Target, a protein-tyrosine-phosphatase from Alphaproteobacteria: MAIGILFVCTGNICRSPTAAGVFRAMAAKAGMEQEFVVDSAGTFDGHVGQPASFLAIETARLRGYDITGHRAKLLTIELLKRFDLPVAMDRTHLAALRWMAPRDRQDLPTLLMQFAPQLGVDEVPDPFGGSSRDYDQAMDLVEAGCKALLDGFRSEFKAARSG

Starting minibinder, 83 residues: MKNVLELMLRLVNGETISDEEAYNLLSAFLGEVLSEEEIREDVEDYEIIAKQPRSVRRFVARAFFENYPELKDAYEELRKEKQ

Computed backbone of the complex, before any changes:
């Protein structure tokens, strides 16, 4: 049974497709690719159908991640229901996810960076419209958050096999 | 019910409201389903969403009414009255 992880940002062309690509690659490297279904979506429909931004693709490529196949899509309630863990890049995405989720269920959307609280950073800044340095800074945080998220699952899988 | 429709219209219009007013409006509608702490998170979320571009605010309102489709027609009528 695969665990559904849905990364969410505004346009679905920078932060969330990068997070999805990074997490997939880390899971594959850890031999856990089949344990997860990973996708991303946005709260803004203006980029639907577009690939990730050029700088997001370039930043990812230089670090060994391939997100060229990504096409932006709008977050919907139906999409949200198909995933177990919605992961927000910043507070605006978290707020949207919490208002969107069914109120009578215990869905707990969370911030990516809350999986790595020792870093003292709650949000992945929006690199859109910025330089390649802004994209590198966002990527550093995405990598740290995705690694922490994956490490949490690795610990749980080890505990389950030992029991 | 009319109070939550007004709240959603104000949200789409990007209107700020006091924490006390937001809490009262949300708890009147959601108080049977959500804890006091959860409603206060919604109050914080309202302010965050209200500061976003109109397209994001409209997206959140649309998602709300997908969860409460019985309110959608009344909301659209209220929108027309407020034009």
């Amino acid at each position: 049974m695969a665990i559904g992880i849905l990364f969410v940002c505004t346009g679905n062309i920078c932060r969330s497709p990068t997070a999805a690509g990074v997490f997939r690659a880390m899971a594959a490297k850890a031999g856990m690719e089949q344990e997860f279904v990973v996708d991303s979506a946005g709260t803004f429909d203006g980029h639907v159908g577009q690939p990730a931004s050029f700088l997001a693709i370039e930043t990812a490529r230089l670090r060994g991640y391939d997100i060229t196949g990504h096409r932006a899509k709008l977050l919907t309630i139906e999409l949200l229901k198909r995933f177990d863990l919605p992961v927000a890049m910043d507070r605006t995405h978290l707020a949207a996810l919490r208002w969107m989720a069914p109120r009578d269920r215990q869905d707990l959307p969370t911030l990516l960076m809350q999986f790595a609280p020792q870093l003292g950073v709650d949000e992945v800044p929006d690199p859109f419209g910025g330089s390649s340095r802004d994209y590198d800074q966002a990527m550093d945080l995405v990598e740290a958050g995705c690694k922490a998220l994956l490490d949490g699952f690795r610990s749980e899988f080890k505990a389950a096999r030992s029991g | 019910m009319k109070n939550v429709l007004e709240l959603m219209l104000r949200l789409v219009n990007g209107e700020t409201i006091s924490d006390e007013e937001a809490y009262n409006l949300l708890s009147a509608f959601l108080g049977e389903v959500l804890s006091e702490e959860e409603i206060r998170e919604d109050v914080e979320d309202y302010e965050i969403i209200a500061k976003q571009p109109r397209s994001v605010r409209r997206f959140v309102a649309r998602a709300f009414f997908e969860n409460y489709p019985e309110l959608k027609d009344a909301y659209e009528e209220l929108r027309k009255e407020k034009q």

All structures and binding outcomes here rest on computed models of the interface, and none was measured.

## Design 1

D42->K was predicted to be tolerated. In the binder's third helix, D42 had touched target W99, hydrogen-bonded to it through the backbone and formed a salt bridge with target R103. Lysine gave up the salt bridge, kept both W99 interactions and added hydrogen bonds to target Q106 and the R98 backbone. Binder E41 also settled against R98. These exchanges apparently balanced, and the starting design remained the template.

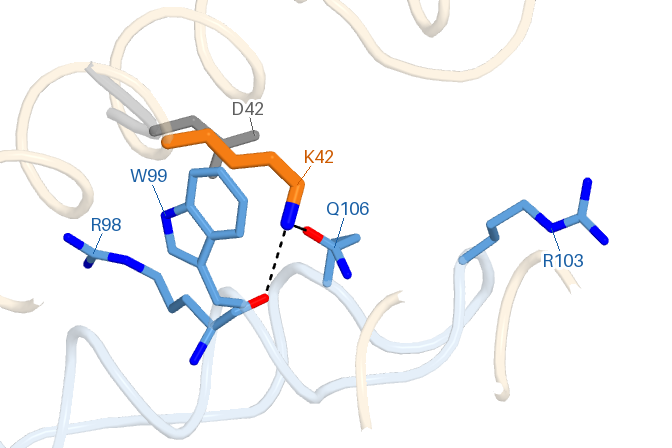
D42->K near target R98, W99, R103 and Q106, with the old side chain in gray, the new one in orange and target residues in blue. Only one of the repeated predictions is pictured each time, with dashes for its possible hydrogen bonds; only those that persist from model to model count as bonds in the text.

## Design 2

E41->A, D45->T and Y46->R together were disfavored by the calculation. All three lay in helix 3, where E41 had only grazed target R98, D45 had paired with R98 while touching A95 and W99, and Y46 had rested against W99. The variant could not be placed reliably on the target. Removing an acid and adding a base near R98 may have hurt, but no single substitution could be blamed.

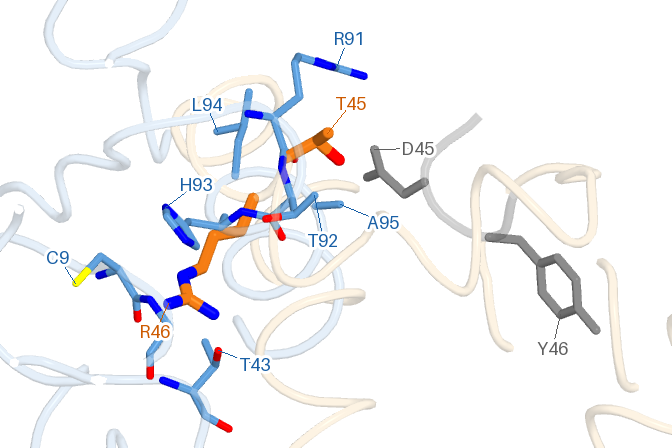
D45->T and Y46->R, laid onto the template's pose, near target R91, T92, L94 and A95.

## Design 3

E47->L brought a predicted gain. Neither side chain at this helix 3 position made lasting contact with the target, and the only change noted elsewhere was that binder D42 stopped packing against target W99. The contacts therefore did not explain the gain, although leucine favors helices and might have steadied this one. This design became the template.

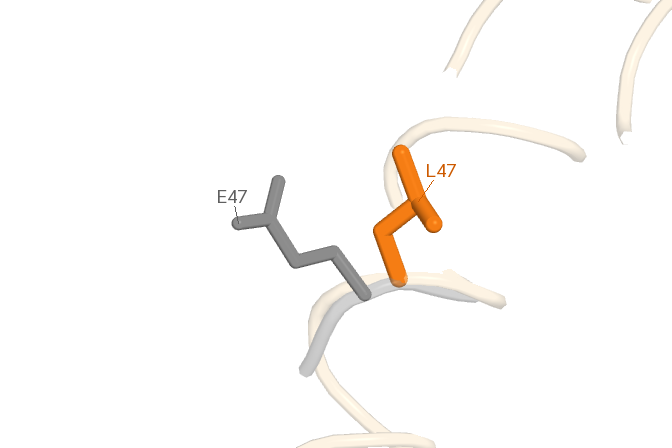
E47->L, with no target residue near enough to draw.

## Design 4

F64->Y left the score essentially unchanged. Both rings lay against target W99 from binder helix 4, suggesting that the added hydroxyl neither helped nor obstructed the aromatic contact. The template kept F64.

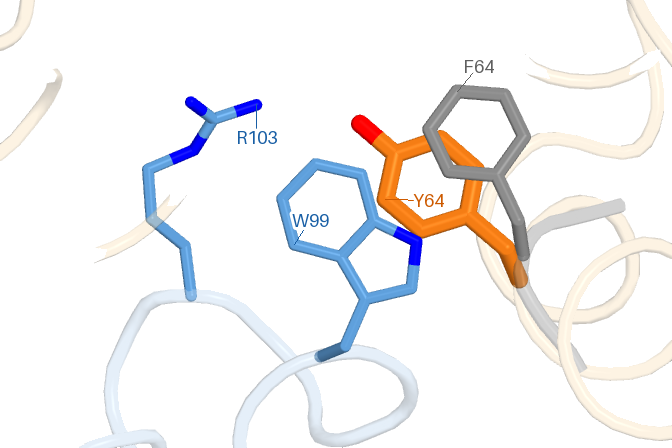
F64->Y beside target W99 and R103.

## Design 5

Y46->A was predicted to be severely damaging. The helix 3 tyrosine had lain against target W99, and with only a methyl group in its place no dependable binding mode emerged. This single substitution suggested that the large ring was needed to cover the tryptophan, to support the binder's fold around it, or both. Y46 stayed.

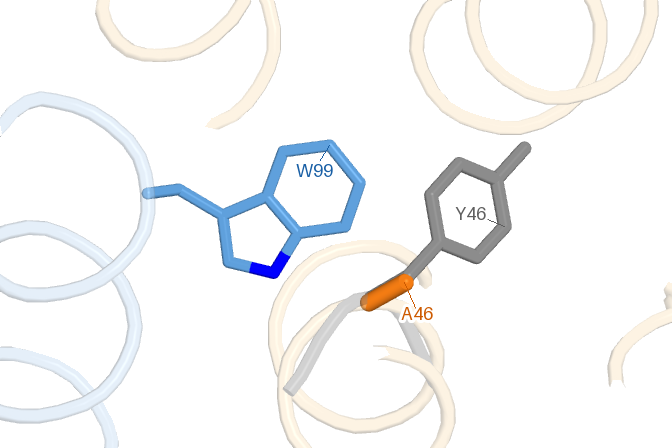
Y46->A beside target W99.

## Design 6

E41->A on its own was neutral by the score. The helix 3 glutamate had just brushed target R98, and alanine made no persistent contact. Binder E44 gained a salt bridge to target R91 and binder Q52 a hydrogen bond to T92, while binder D45 drew away from W99 and I48 from T92. E41 thus seemed dispensable, pointing to the other substitutions as the trouble in design 2. The template was unchanged.

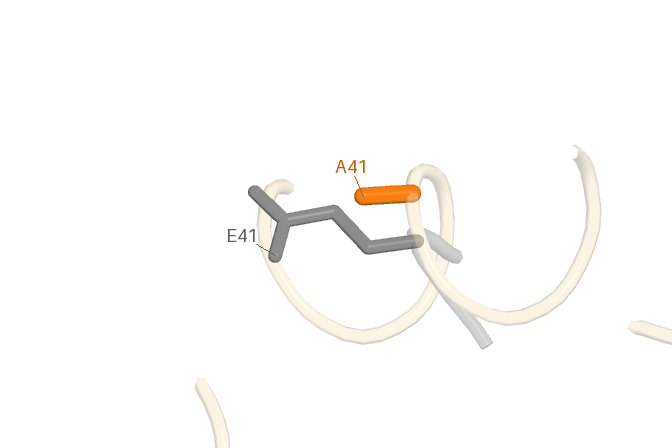
E41->A, with no target residue within drawing range.

## Design 7

Combining L26->Y, L30->V and E66->K gave a predicted loss. In helix 2, L26 and L30 had lain at the margins of target W99 and R103, respectively, while E66 in helix 4 had touched I77. The variant's position on the target was uncertain. Reshaping the leucines might have disturbed the binder's own packing, but that could not be separated from the charge reversal. None was retained.

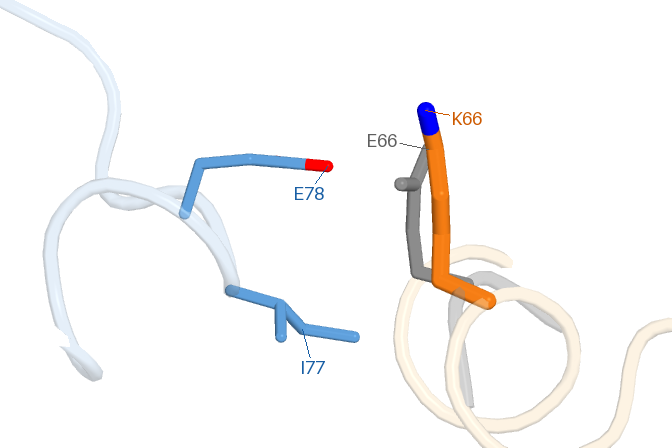
E66->K near target I77 and E78.

## Design 8

With Y46->M, V60->L and E66->R, the design was far inferior by the score. Y46 had contacted target W99 from helix 3, while V60 and E66 had met A96 and I77 from helix 4. No trustworthy complex was obtained. Losing the tyrosine ring fitted the result of design 5, although a larger leucine might also have crowded A96. The template stood.

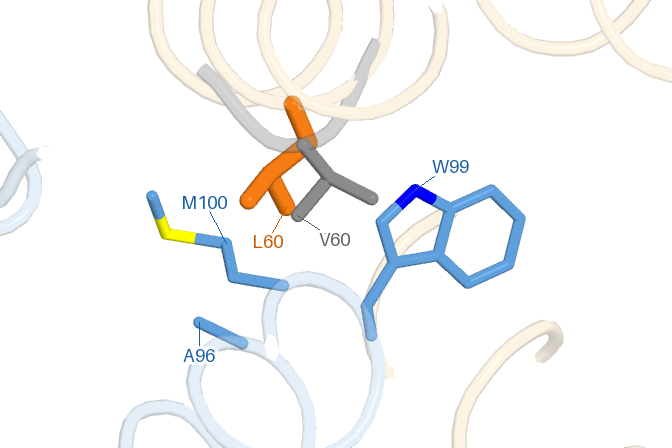
V60->L among target A96, W99 and M100.

## Design 9

The calculation disfavored Q52->Y. Glutamine had rested against target T92 from the loop between binder helices 3 and 4, and the tyrosine variant lacked a well-defined docking position. A rigid, bulky ring may have suited this spot less well than a flexible, neutral amide. Q52 was kept.

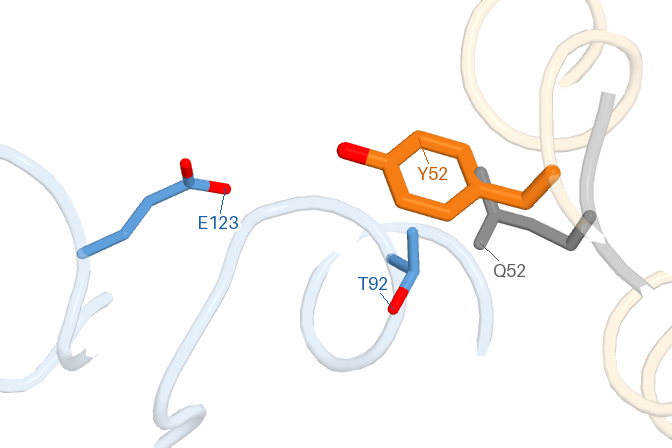
Q52->Y near target T92 and E123.

## Design 10

Y46->R, S55->T and Y68->A produced a large predicted loss. In the template, Y46 lay against target W99, S55 in helix 4 touched F44, and Y68 in the following loop hydrogen-bonded to R103. The variant yielded no credible arrangement of the two chains. Every design lacking Y46 had fared poorly, making it a plausible cause, though removing Y68 could also have contributed. All three were discarded.

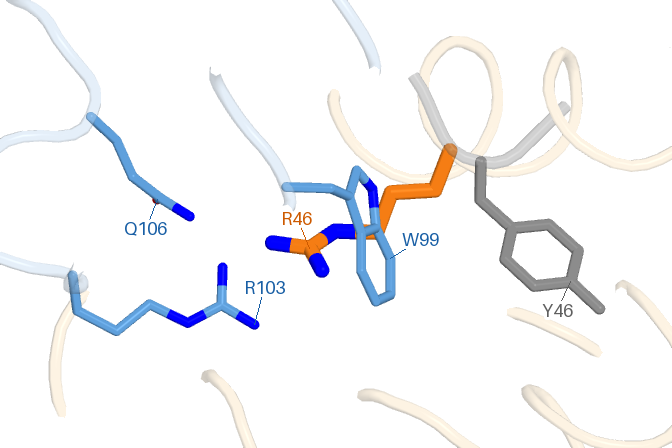
Y46->R, laid onto the template's pose, near target W99, R103 and Q106.

## Design 11

D42->L, I48->W and E66->F were predicted to be tolerated as a group. L42 lost the salt bridge to target R103 but kept the backbone hydrogen bond to W99 and nestled against W99 and Q106. Also in helix 3, W48 retained target R91 and T92, added a hydrogen bond to T92 and lost A95. F66 in helix 4 reached target M100 as well as I77, while binder I49 lost W99. These positions appeared to have room for large nonpolar groups, without net benefit, and the template did not change.

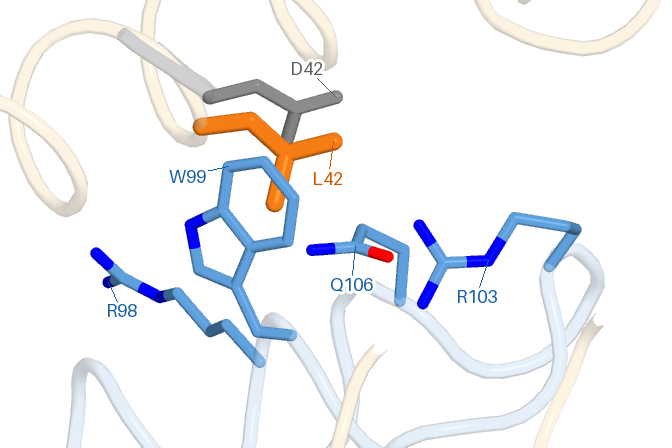
D42->L among target R98, W99, R103 and Q106.

## Design 12

The set D45->S, I49->V and Y68->F was predicted to be damaging. Serine removed the charge that had paired with target R98, valine shortened a helix 3 side chain touching A95 and W99, and phenylalanine lacked the hydroxyl available to bond with R103. The resulting complex was too uncertain to interpret. Each modest trim could have weakened an interaction, and none was carried forward.

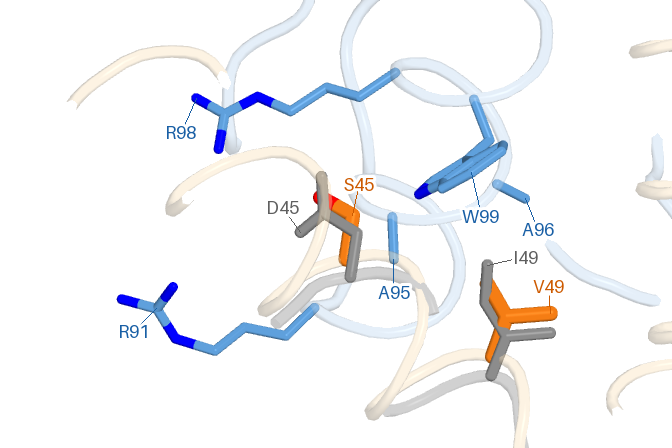
D45->S and I49->V near target R91, A95, A96, R98 and W99.

## Design 13

I49->E was strongly disfavored by the calculation. From helix 3, isoleucine had covered target A95 and W99, and the glutamate variant found no convincing fit. Burying a carboxylate against these nonpolar side chains would probably cost hydration with little in return. I49 remained.

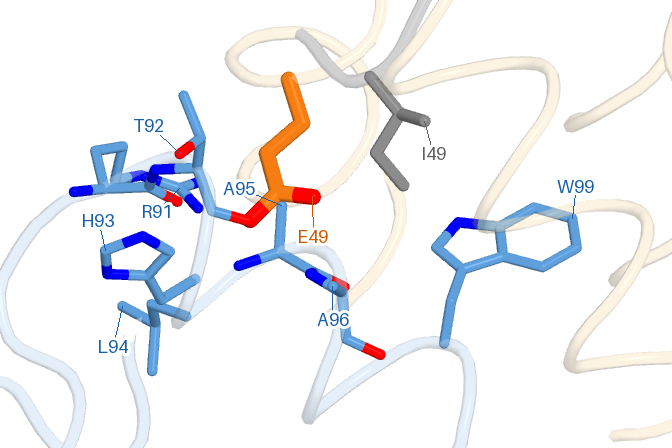
I49->E, laid onto the template's pose, near target T92, A95, A96 and W99.

## Design 14

M1->S, F59->L and E81->L together were far superior by the score. Position 1 at the N-terminus and position 81 in helix 5 had no consistent target contact before or after. In helix 4, L59 kept phenylalanine's contacts with target T43, L74 and M100 but not L75. Binder V60 gained M100, Y68 came to lie against R103 and E44 paired with R91, while S55 left target F44.

The smaller leucine may have let helix 4 seat better, but it was not tested alone, and the other substitutions could have acted through the fold. All three entered the new template.

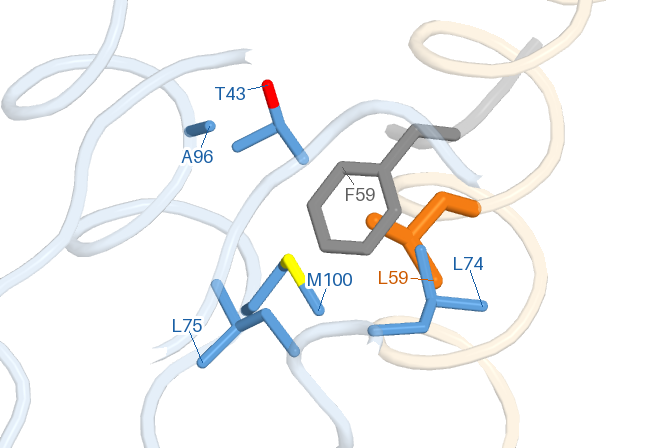
F59->L among target T43, L74, L75, A96 and M100.

## Design 15

A large predicted loss followed Q52->R. Arginine still touched target T92 from the loop, but elsewhere binder E70 lost its salt bridge to R103, hinting at a shifted interface. Together with design 9, this suggested that position 52 accommodated larger side chains poorly, whether aromatic or charged. The template retained glutamine.

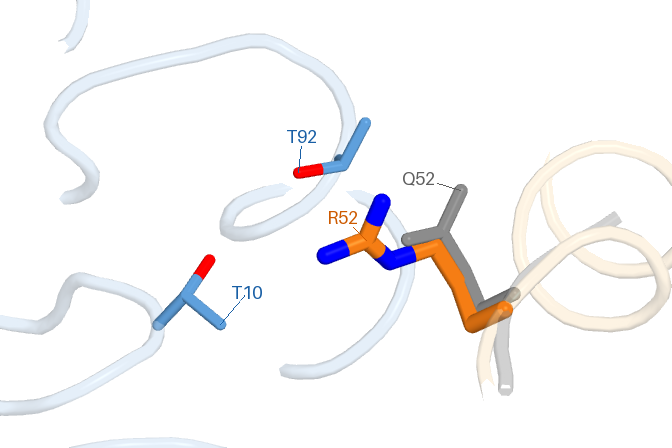
Q52->R near target T10 and T92.

## Design 16

E70->R was predicted to be highly damaging. The helix 5 glutamate had formed a salt bridge with target R103, whereas arginine held no stable contact with the target. Binder L34 gained contact with R103, evidently without compensating. Replacing attraction with like-charge repulsion was the likely cause, and E70 was kept.

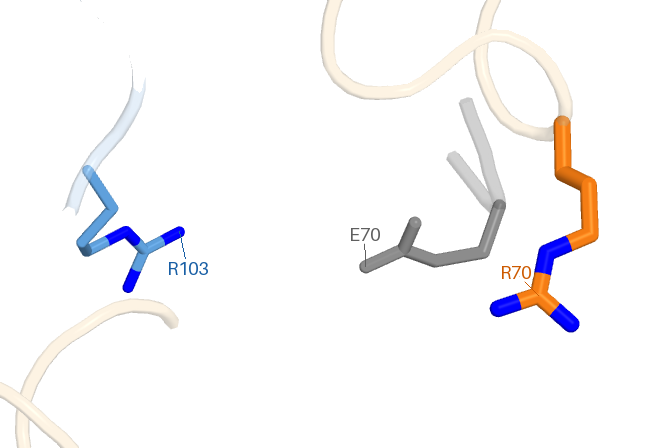
E70->R near target R103.

## Design 17

D42->K, made on the template from design 14, was predicted to be advantageous. Here D42 offered only its backbone hydrogen bond to target W99. Lysine preserved that bond, laid its chain against W99 and hydrogen-bonded to Q106 and the R98 backbone. Binder L11 gained contact with W99 as M8 and L26 lost it. Binder D45 moved against R98 and V56 reached F44, while the salt bridge from E44 to R91 disappeared.

Unlike in design 1, lysine displaced no salt bridge at position 42, and binder E70 was already paired with R103. That may explain why the same substitution now helped, and it was adopted.

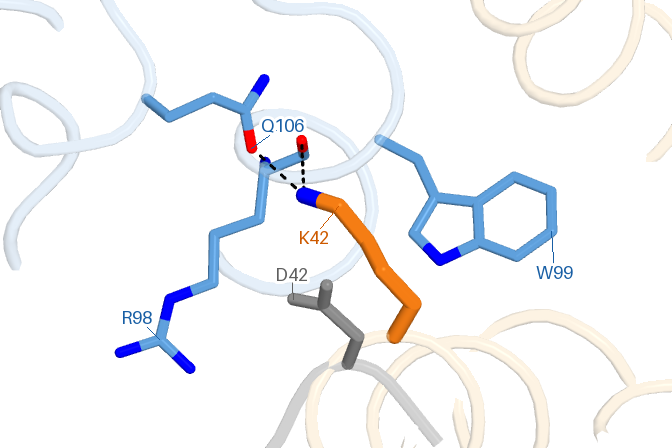
D42->K among target R98, W99 and Q106.

## What the predictions favor

The best design was design 17, carrying M1->S, D42->K, E47->L, F59->L and E81->L. It was far superior to the start by the score, and its interface was modelled with confidence.

Its sequence: SKNVLELMLRLVNGETISDEEAYNLLSAFLGEVLSEEEIREKVEDYLIIAKQPRSVRRLVARAFFENYPELKDAYEELRKLKQ

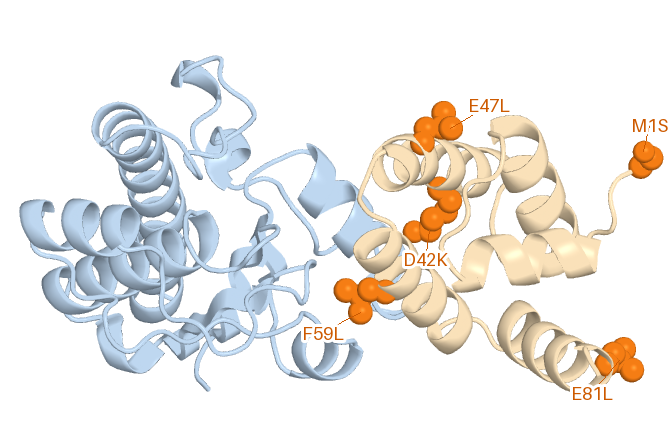
The final complex, with the target in pale blue, the binder in pale orange and side chains that differ from the start as orange spheres.

The predictions favored a largely nonpolar enclosure for target W99, supplied by binder L11, Y46, I49, V60, F64 and the chain of K42. Support was strongest for tyrosine at 46 and a hydrophobic side chain at 49, which also covered target A95 and A96, while 64 accepted either phenylalanine or tyrosine. Compact aliphatic residues on helix 4, namely V56, L59, V60 and A63, covered target T43, F44, L74, I77 and M100, although their individual contributions were not isolated.

Around this patch, the models favored acids facing the target's arginines, clearly for binder E70 with R103 and more tentatively for D45 with R98. Neutral Q52 suited target T92, binder Y68 lay against R103, and N67 hydrogen-bonded to the backbone of M100 and A101. Lysine at 42, reaching Q106 and the R98 backbone, helped in the template where aspartate no longer paired with R103.

The calculations argued against removing the ring at binder position 46, placing an acid at 49, enlarging 52 to tyrosine or arginine, and reversing the charge at 70.